Engineer: The target is the addiction module antitoxin RelB from Desulfobacterales: MAYRLIYHADVKNTDLPKIDNKNKAMIKRAIKEHLAMQPEKYGSPLRRTLKGYWKLRVGDYRVIFKISGYDIFILGIMNRKSVYSQINKRVVVQ

The starting design is a 64-residue minibinder: MDEDEIFIVALLLLREMGGDKEAFKRALAKFAREGSIEPFKEPIKKIGNITEEELKEVLRFFLQ

Predicted structure:
């Protein structure tokens, strides 16, 4: 039985638009064919610090999600470059 | 924390701050300047069991 996928708005509005079509297709396929079918098989649970969160590795990307019953909440799709570009624009100490 | 966890915490914090990159950067600059984590205290509570020391570890990573 497939899980229901529920995407955080920022995944669709921010994360996915910044990913090229090749990687976007690869990620969407992994979500639909692997994650939605067997999230606990293909996902890795995060521990202590982020207990309750899971990650799915797709190439250089990580899909961050939570599982509740038969729902999968997709919270973020990231790689290091995407997070860096949003945060690390040379923080200047004043 | 490993690097994946650092980047995941940063992403989730940004999400809890409404995706406001400039607010995040200002809060990070305040930490660098004063050592204050006050702007992050409410957002971090919504993410989970992240301690203040773990939060500082994340913030220091992005100041390098």
């Amino acid at each position: 039985m497939a899980y229901r996928l529920i995407y955080h708005a920022d995944v669709k509005n921010t994360d996915l638009p910044k990913i090229d079509n090749k990687n976007k297709a690869m990620i969407k396929r992994a979500i639909k064919e692997h994650l939605a079918m067997q999230p606990e098989k293909y996902g890795s649970p995060l521990r202590r610090t982020l207990k309750g969160y899971w990650k799915l590795r797709v190439g250089d990307y990580r899909v961050i999600f939570k599982i509740s019953g038969y729902d999968i909440f997709i919270l973020g799709i990231m790689n290091r470059k995407s997070v860096y570009s949003q945060i690390n624009k040379r923080v200047v100490v004043q | 924390m490993d690097e994946d966890e650092i980047f995941i915490v940063a992403l989730l914090l940004l999400r809890e701050m409404g995706g406001d990159k400039e607010a995040f950067k200002r809060a990070l600059a305040k930490f660098a300047r004063e050592g204050s984590i006050e702007p992050f205290k409410e957002p971090i509570k919504k993410i989970g069991n992240i301690t203040e020391e773990e939060l500082k570890e994340v913030l220091r990573f992005f100041l390098q």

Where does it sit?

Analyst: The binder's first helix lies across the target's L46, L50, I64, G76 and M78. Around that patch are the target's basic K55, R62 and R80, its acidic D10 and D15, and a helix bearing V83, Y84, Q86 and I87. Every structure and outcome here is computed, and nothing is measured. Each design is compared with the parent, the best one so far.

Engineer: Would R15V/K21F be a gain or a loss for binding?

Analyst: A predicted loss, with no reliable pose. In the parent, binder R15 forms salt bridges with target D10 and D15 and hydrogen bonds to the L75 backbone, while binder K21 rests on target Q86. Valine cannot make those polar contacts, a likely cost, though K21F may contribute.

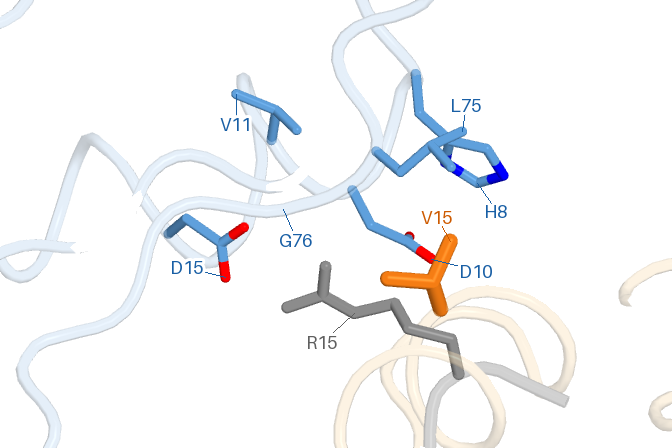
R15V near target D10, D15 and L75, with the old side chain gray, the new one orange and target residues blue. Each close-up shows one of several predicted models, with close polar atoms joined by dashes; the text follows the consensus of the predictions, so the two can differ.

Engineer: With I8K/R15K, would the complex be more or less stable?

Analyst: Much less stable in the prediction, which finds no convincing pose. Binder I8 normally nestles among target L46, L50, I64 and M78. Burying a charge there is probably costlier than R15K, which keeps a positive charge beside the target's aspartates.

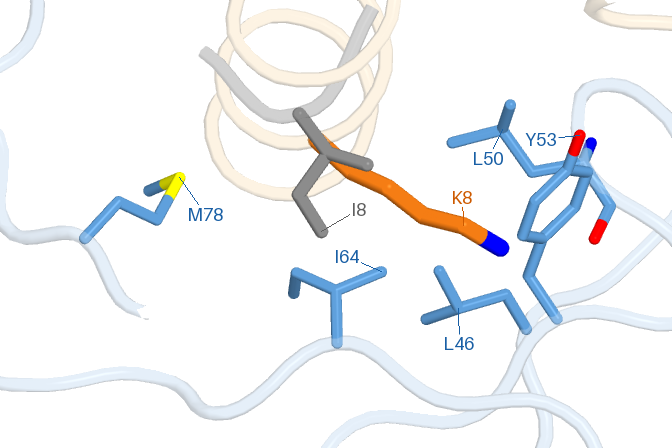
I8K, overlaid on the parent's pose, among target L46, L50, I64 and M78.

Engineer: Does the I8L/L14H variant lose affinity?

Analyst: Yes, predicted affinity falls, and the binder's placement becomes uncertain. Leucine is still hydrophobic but branches differently, so it may fit the I8 pocket poorly. Alternatively, histidine may be a poor substitute where binder L14 lies against target Q86.

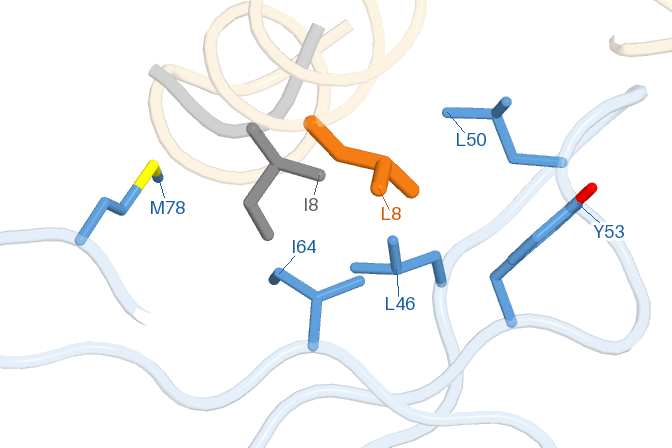
I8L among target L46, L50, I64 and M78.

Engineer: Evaluate the effect of V9T/I50M on affinity.

Analyst: No discernible effect is predicted. Binder V9 packs against target L50 and binder I50 against target T49, whereas their replacements only graze those partners. Binder E54 also loses its hydrogen bond to T49. These contacts appear to have some slack.

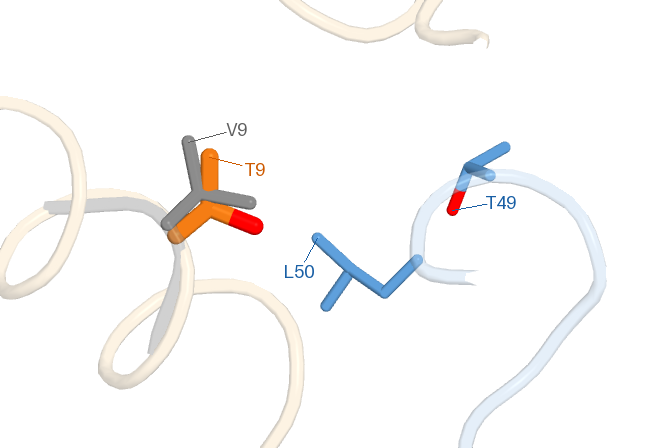
V9T beside target T49 and L50.

Engineer: Is L11E/F61E a gain or a loss?

Analyst: A computed loss, without a dependable pose. In the parent, binder L11 covers target G76 and M78, and binder F61 leans on target Y84. Both edits put a carboxylate where a hydrophobic group was packed, so either could be responsible.

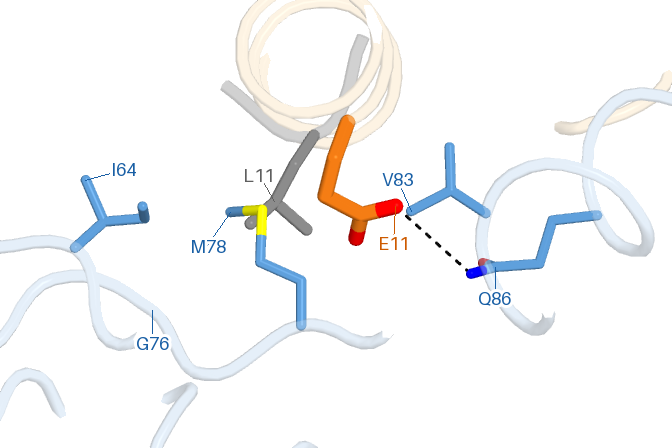
L11E near target I64, G76, M78 and V83.

Engineer: Would L11T/K21S make the complex more or less stable?

Analyst: About equally stable, as modelled. Binder T11 touches target I64 instead of G76 and M78, and binder I8 also slips off M78. Binder S21 gives up the contact with target Q86, but removes a positive charge near target K18. Position 11 seems to accept a smaller, uncharged residue.

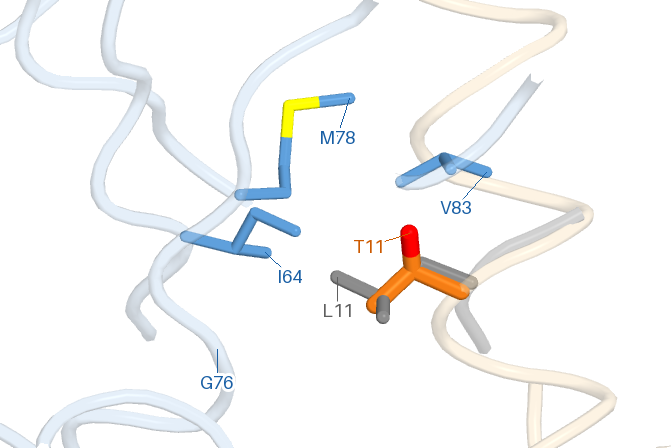
L11T near target I64, G76 and M78.

Engineer: Does D4N/E5D cost affinity?

Analyst: Yes, affinity is expected to drop, and no clear pose emerges. Binder D4 forms salt bridges with target K55 and R62, which neutral asparagine cannot do. Binder E5 only brushes target R47 and L50, so the missing charge at position 4 is the likelier cause.

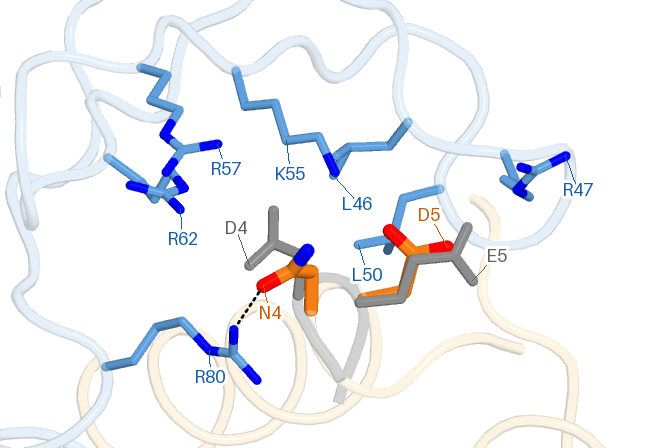
D4N/E5D near target R47, L50, K55 and R62.

Engineer: How does F7Y/R15H affect affinity?

Analyst: Predicted affinity hardly moves. Binder Y7 keeps the phenylalanine's contacts with target M78, R80, V83 and Y84. Binder H15 lacks the salt bridges, but still packs against target D10 and hydrogen bonds to D15 and the L75 backbone. A hydrogen-bonding side chain may be enough there.

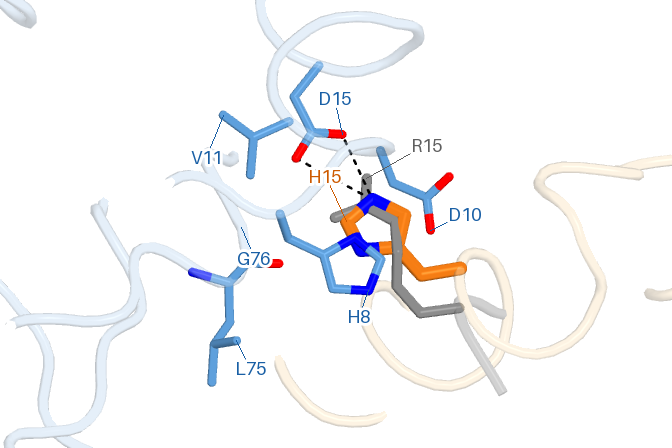
R15H near target D10, D15 and L75.

Engineer: Would R15K/K21R be a gain or a loss?

Analyst: Neither one, by the prediction. Binder K15 retains both salt bridges to target D10 and D15, though not the bond to the L75 backbone, and binder R21 still rests on target Q86. Tolerance of R15K here points to I8K as the main problem in the earlier pairing.

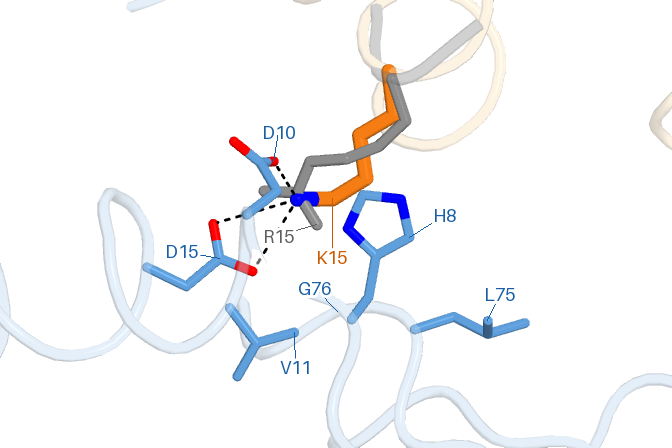
R15K near target D10, D15 and L75.

Engineer: If K21P/R33A went in, would the complex be more or less stable?

Analyst: Computed stability is about the same. Binder P21 only skims target Q86, and binder A33 loses the arginine's contact with target Q94. Small packing gains appear elsewhere, including binder L14 against target I87. Neither original side chain looks essential.

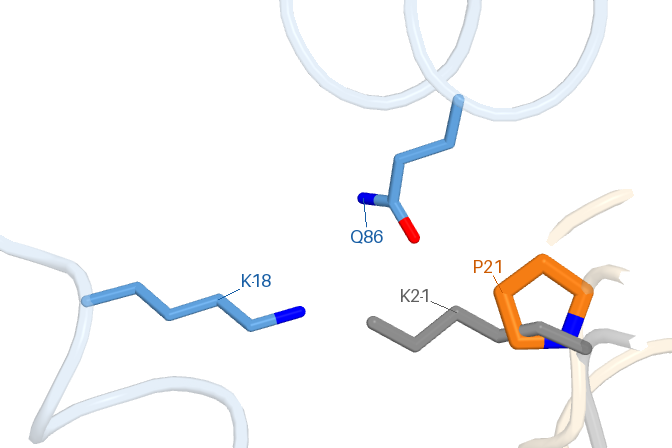
K21P near target K18 and Q86.

Engineer: Does the I8Q/F24Y variant lose affinity?

Analyst: Yes, it is predicted to, and its pose is unresolved. Glutamine brings a polar amide to the hydrophobic pocket that held binder I8, while tyrosine adds a hydroxyl where binder F24 meets target I87. Every I8 replacement so far accompanies a loss, which suggests a selective pocket, although each comes with a second edit.

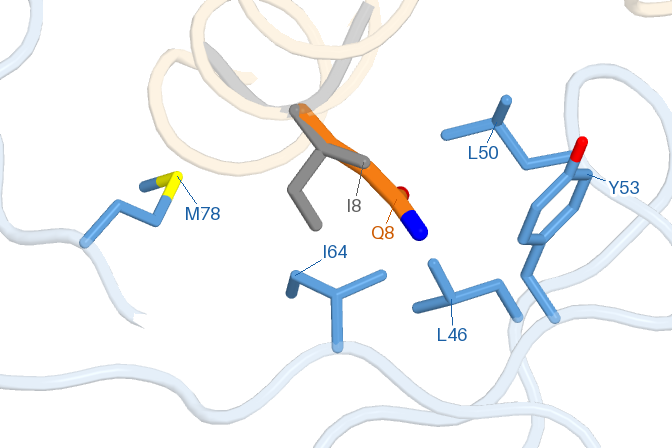
I8Q, overlaid on the parent's pose, among target L46, L50, I64 and M78.

Engineer: Evaluate the effect of L11Y/L63I on affinity.

Analyst: Predicted affinity increases greatly, and this design becomes the parent. Binder Y11 keeps the leucine's contacts with target G76 and M78, extends to I64 and V83, and hydrogen bonds to target D15, which loses its salt bridge with binder R15. Binder E5 gains a hydrogen bond to the target's R47 backbone, while binder I63 no longer holds target V91. Tyrosine is the probable source of the gain, since its ring covers hydrophobic surface and its hydroxyl finds a polar partner, but the edits are not separated.

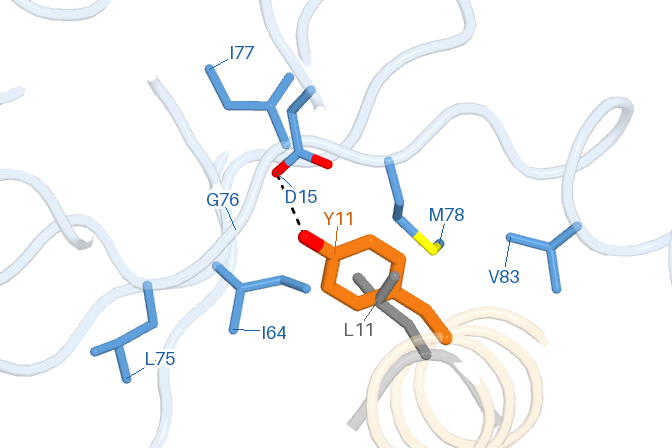
L11Y among target D15, I64, G76, M78 and V83.

Engineer: On that parent, is D2T/L14G a gain or a loss?

Analyst: A large predicted loss. Binder D2 had a salt bridge with target K55, and binder L14 lay against target Q86. Neither replacement keeps a steady contact, and binder E5 loses its hold on target L46 and R47. Glycine may also loosen the helix that carries most of the interface.

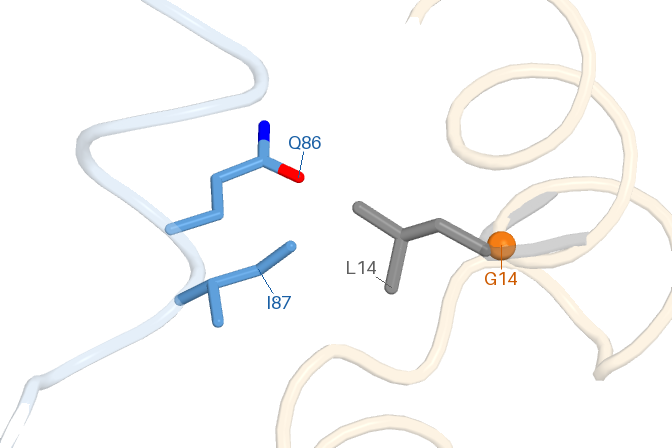
L14G near target Q86 and I87.

Engineer: Would K21P/E54D leave the complex more or less stable?

Analyst: About equally stable in the model. Binder P21 packs against target Q86 as the lysine did. Binder D54 stays against target T49 but trades the hydrogen bond there for a salt bridge with target R48, plausibly an even exchange.

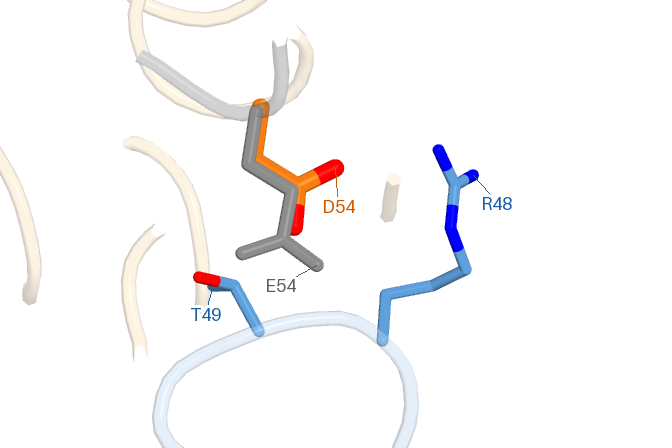
E54D beside target R48 and T49.

Engineer: Does V9A/E54I give up affinity?

Analyst: Yes, computed affinity is lower. Binder A9 scarcely reaches target L50, and binder I54 packs against target T49 without hydrogen bonding. V9T/I50M weakened the same contacts harmlessly, so they do not fully explain this. Removing an acid near target R48 may matter.

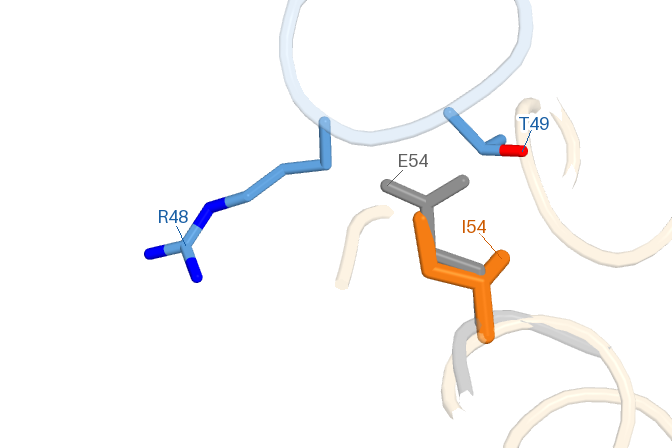
E54I beside target R48 and T49.

Engineer: What does D4Q/I47S do to affinity?

Analyst: Predicted affinity decreases sharply. In this parent, binder D4 forms salt bridges with target K55, R62 and R80, whereas Q4 only packs against K55 and hydrogen bonds to R62. Binder S47 preserves the backbone hydrogen bond to target Y53, but the salt bridge from binder E57 to target R48 disappears. As with D4N, lost charge is a plausible cause, though shrinking I47 could also disturb the binder's fold.

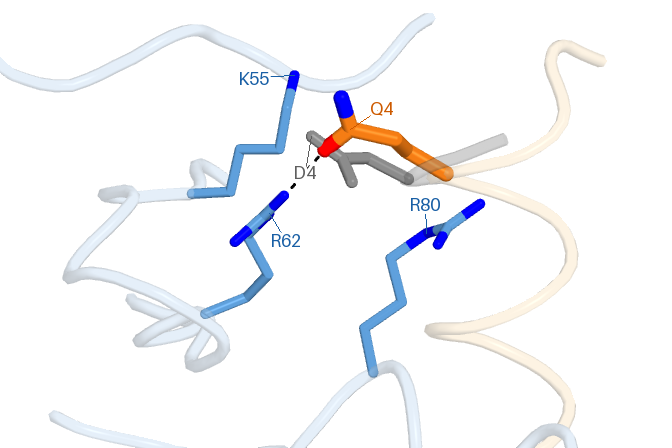
D4Q near target K55, R62 and R80.

Engineer: Would A10Y/K21P be a gain or a loss?

Analyst: A predicted gain, and both edits are kept. Binder A10 hardly reached target V83 and I87, whereas Y10 packs against both and hydrogen bonds to target Q86. Binder P21 stays on Q86, while binder Y11 gives up V83 and binder L14 gives up Q86. K21P appears in two earlier neutral designs, so the tyrosine probably helps by filling unused space.

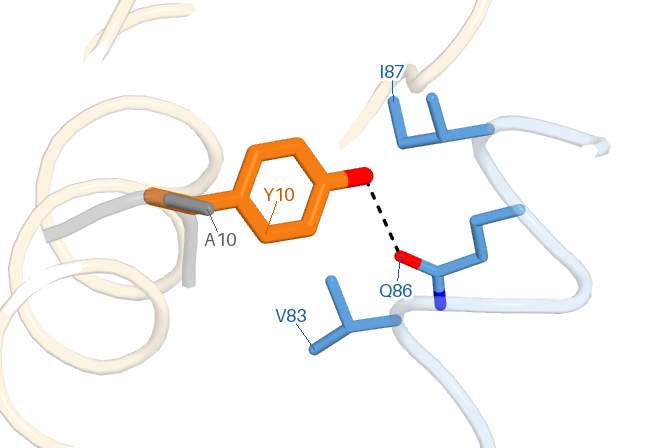
A10Y near target V83, Q86 and I87.

Engineer: Which design is best overall?

Analyst: That one, carrying A10Y/L11Y/K21P/L63I. It has a confidently modelled interface and is predicted to bind far better than the starting design: MDEDEIFIVYYLLLREMGGDPEAFKRALAKFAREGSIEPFKEPIKKIGNITEEELKEVLRFFIQ

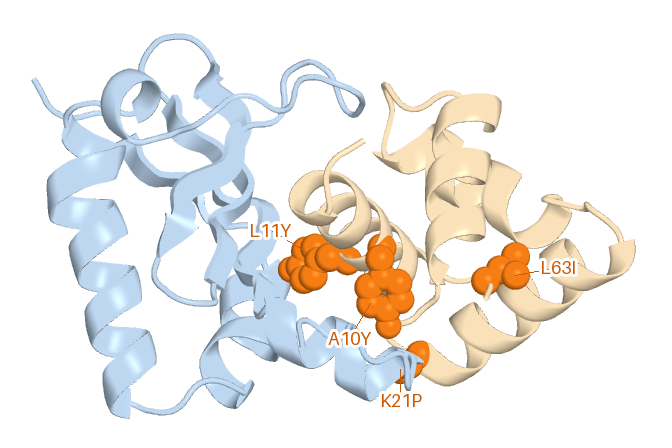
The whole final complex, with the target pale blue, the binder pale orange and side chains that differ from the start as orange spheres.

Engineer: So what does this target want from a binder?

Analyst: The predictions favor a first helix that pairs hydrophobic packing with polar anchors, although paired edits make each assignment an inference. Binder position 4 suits aspartate, facing target K55, R62 and R80. Position 7 takes phenylalanine or tyrosine against target M78 and Y84, and position 8 favors isoleucine among target L46, I64 and M78. Tyrosines at binder 10 and 11 cover hydrophobic surface while hydrogen bonding to target Q86 and D15, respectively. Binder position 15 accepts arginine, lysine or histidine near target D10.

Farther out, an acid at binder 54 suits target R48 and T49, and position 21 accepts varied residues. The predictions argue against neutralizing binder D4, replacing I8, putting acids at 11 and 61 or valine at 15, and combining the loss of D2 with glycine at 14.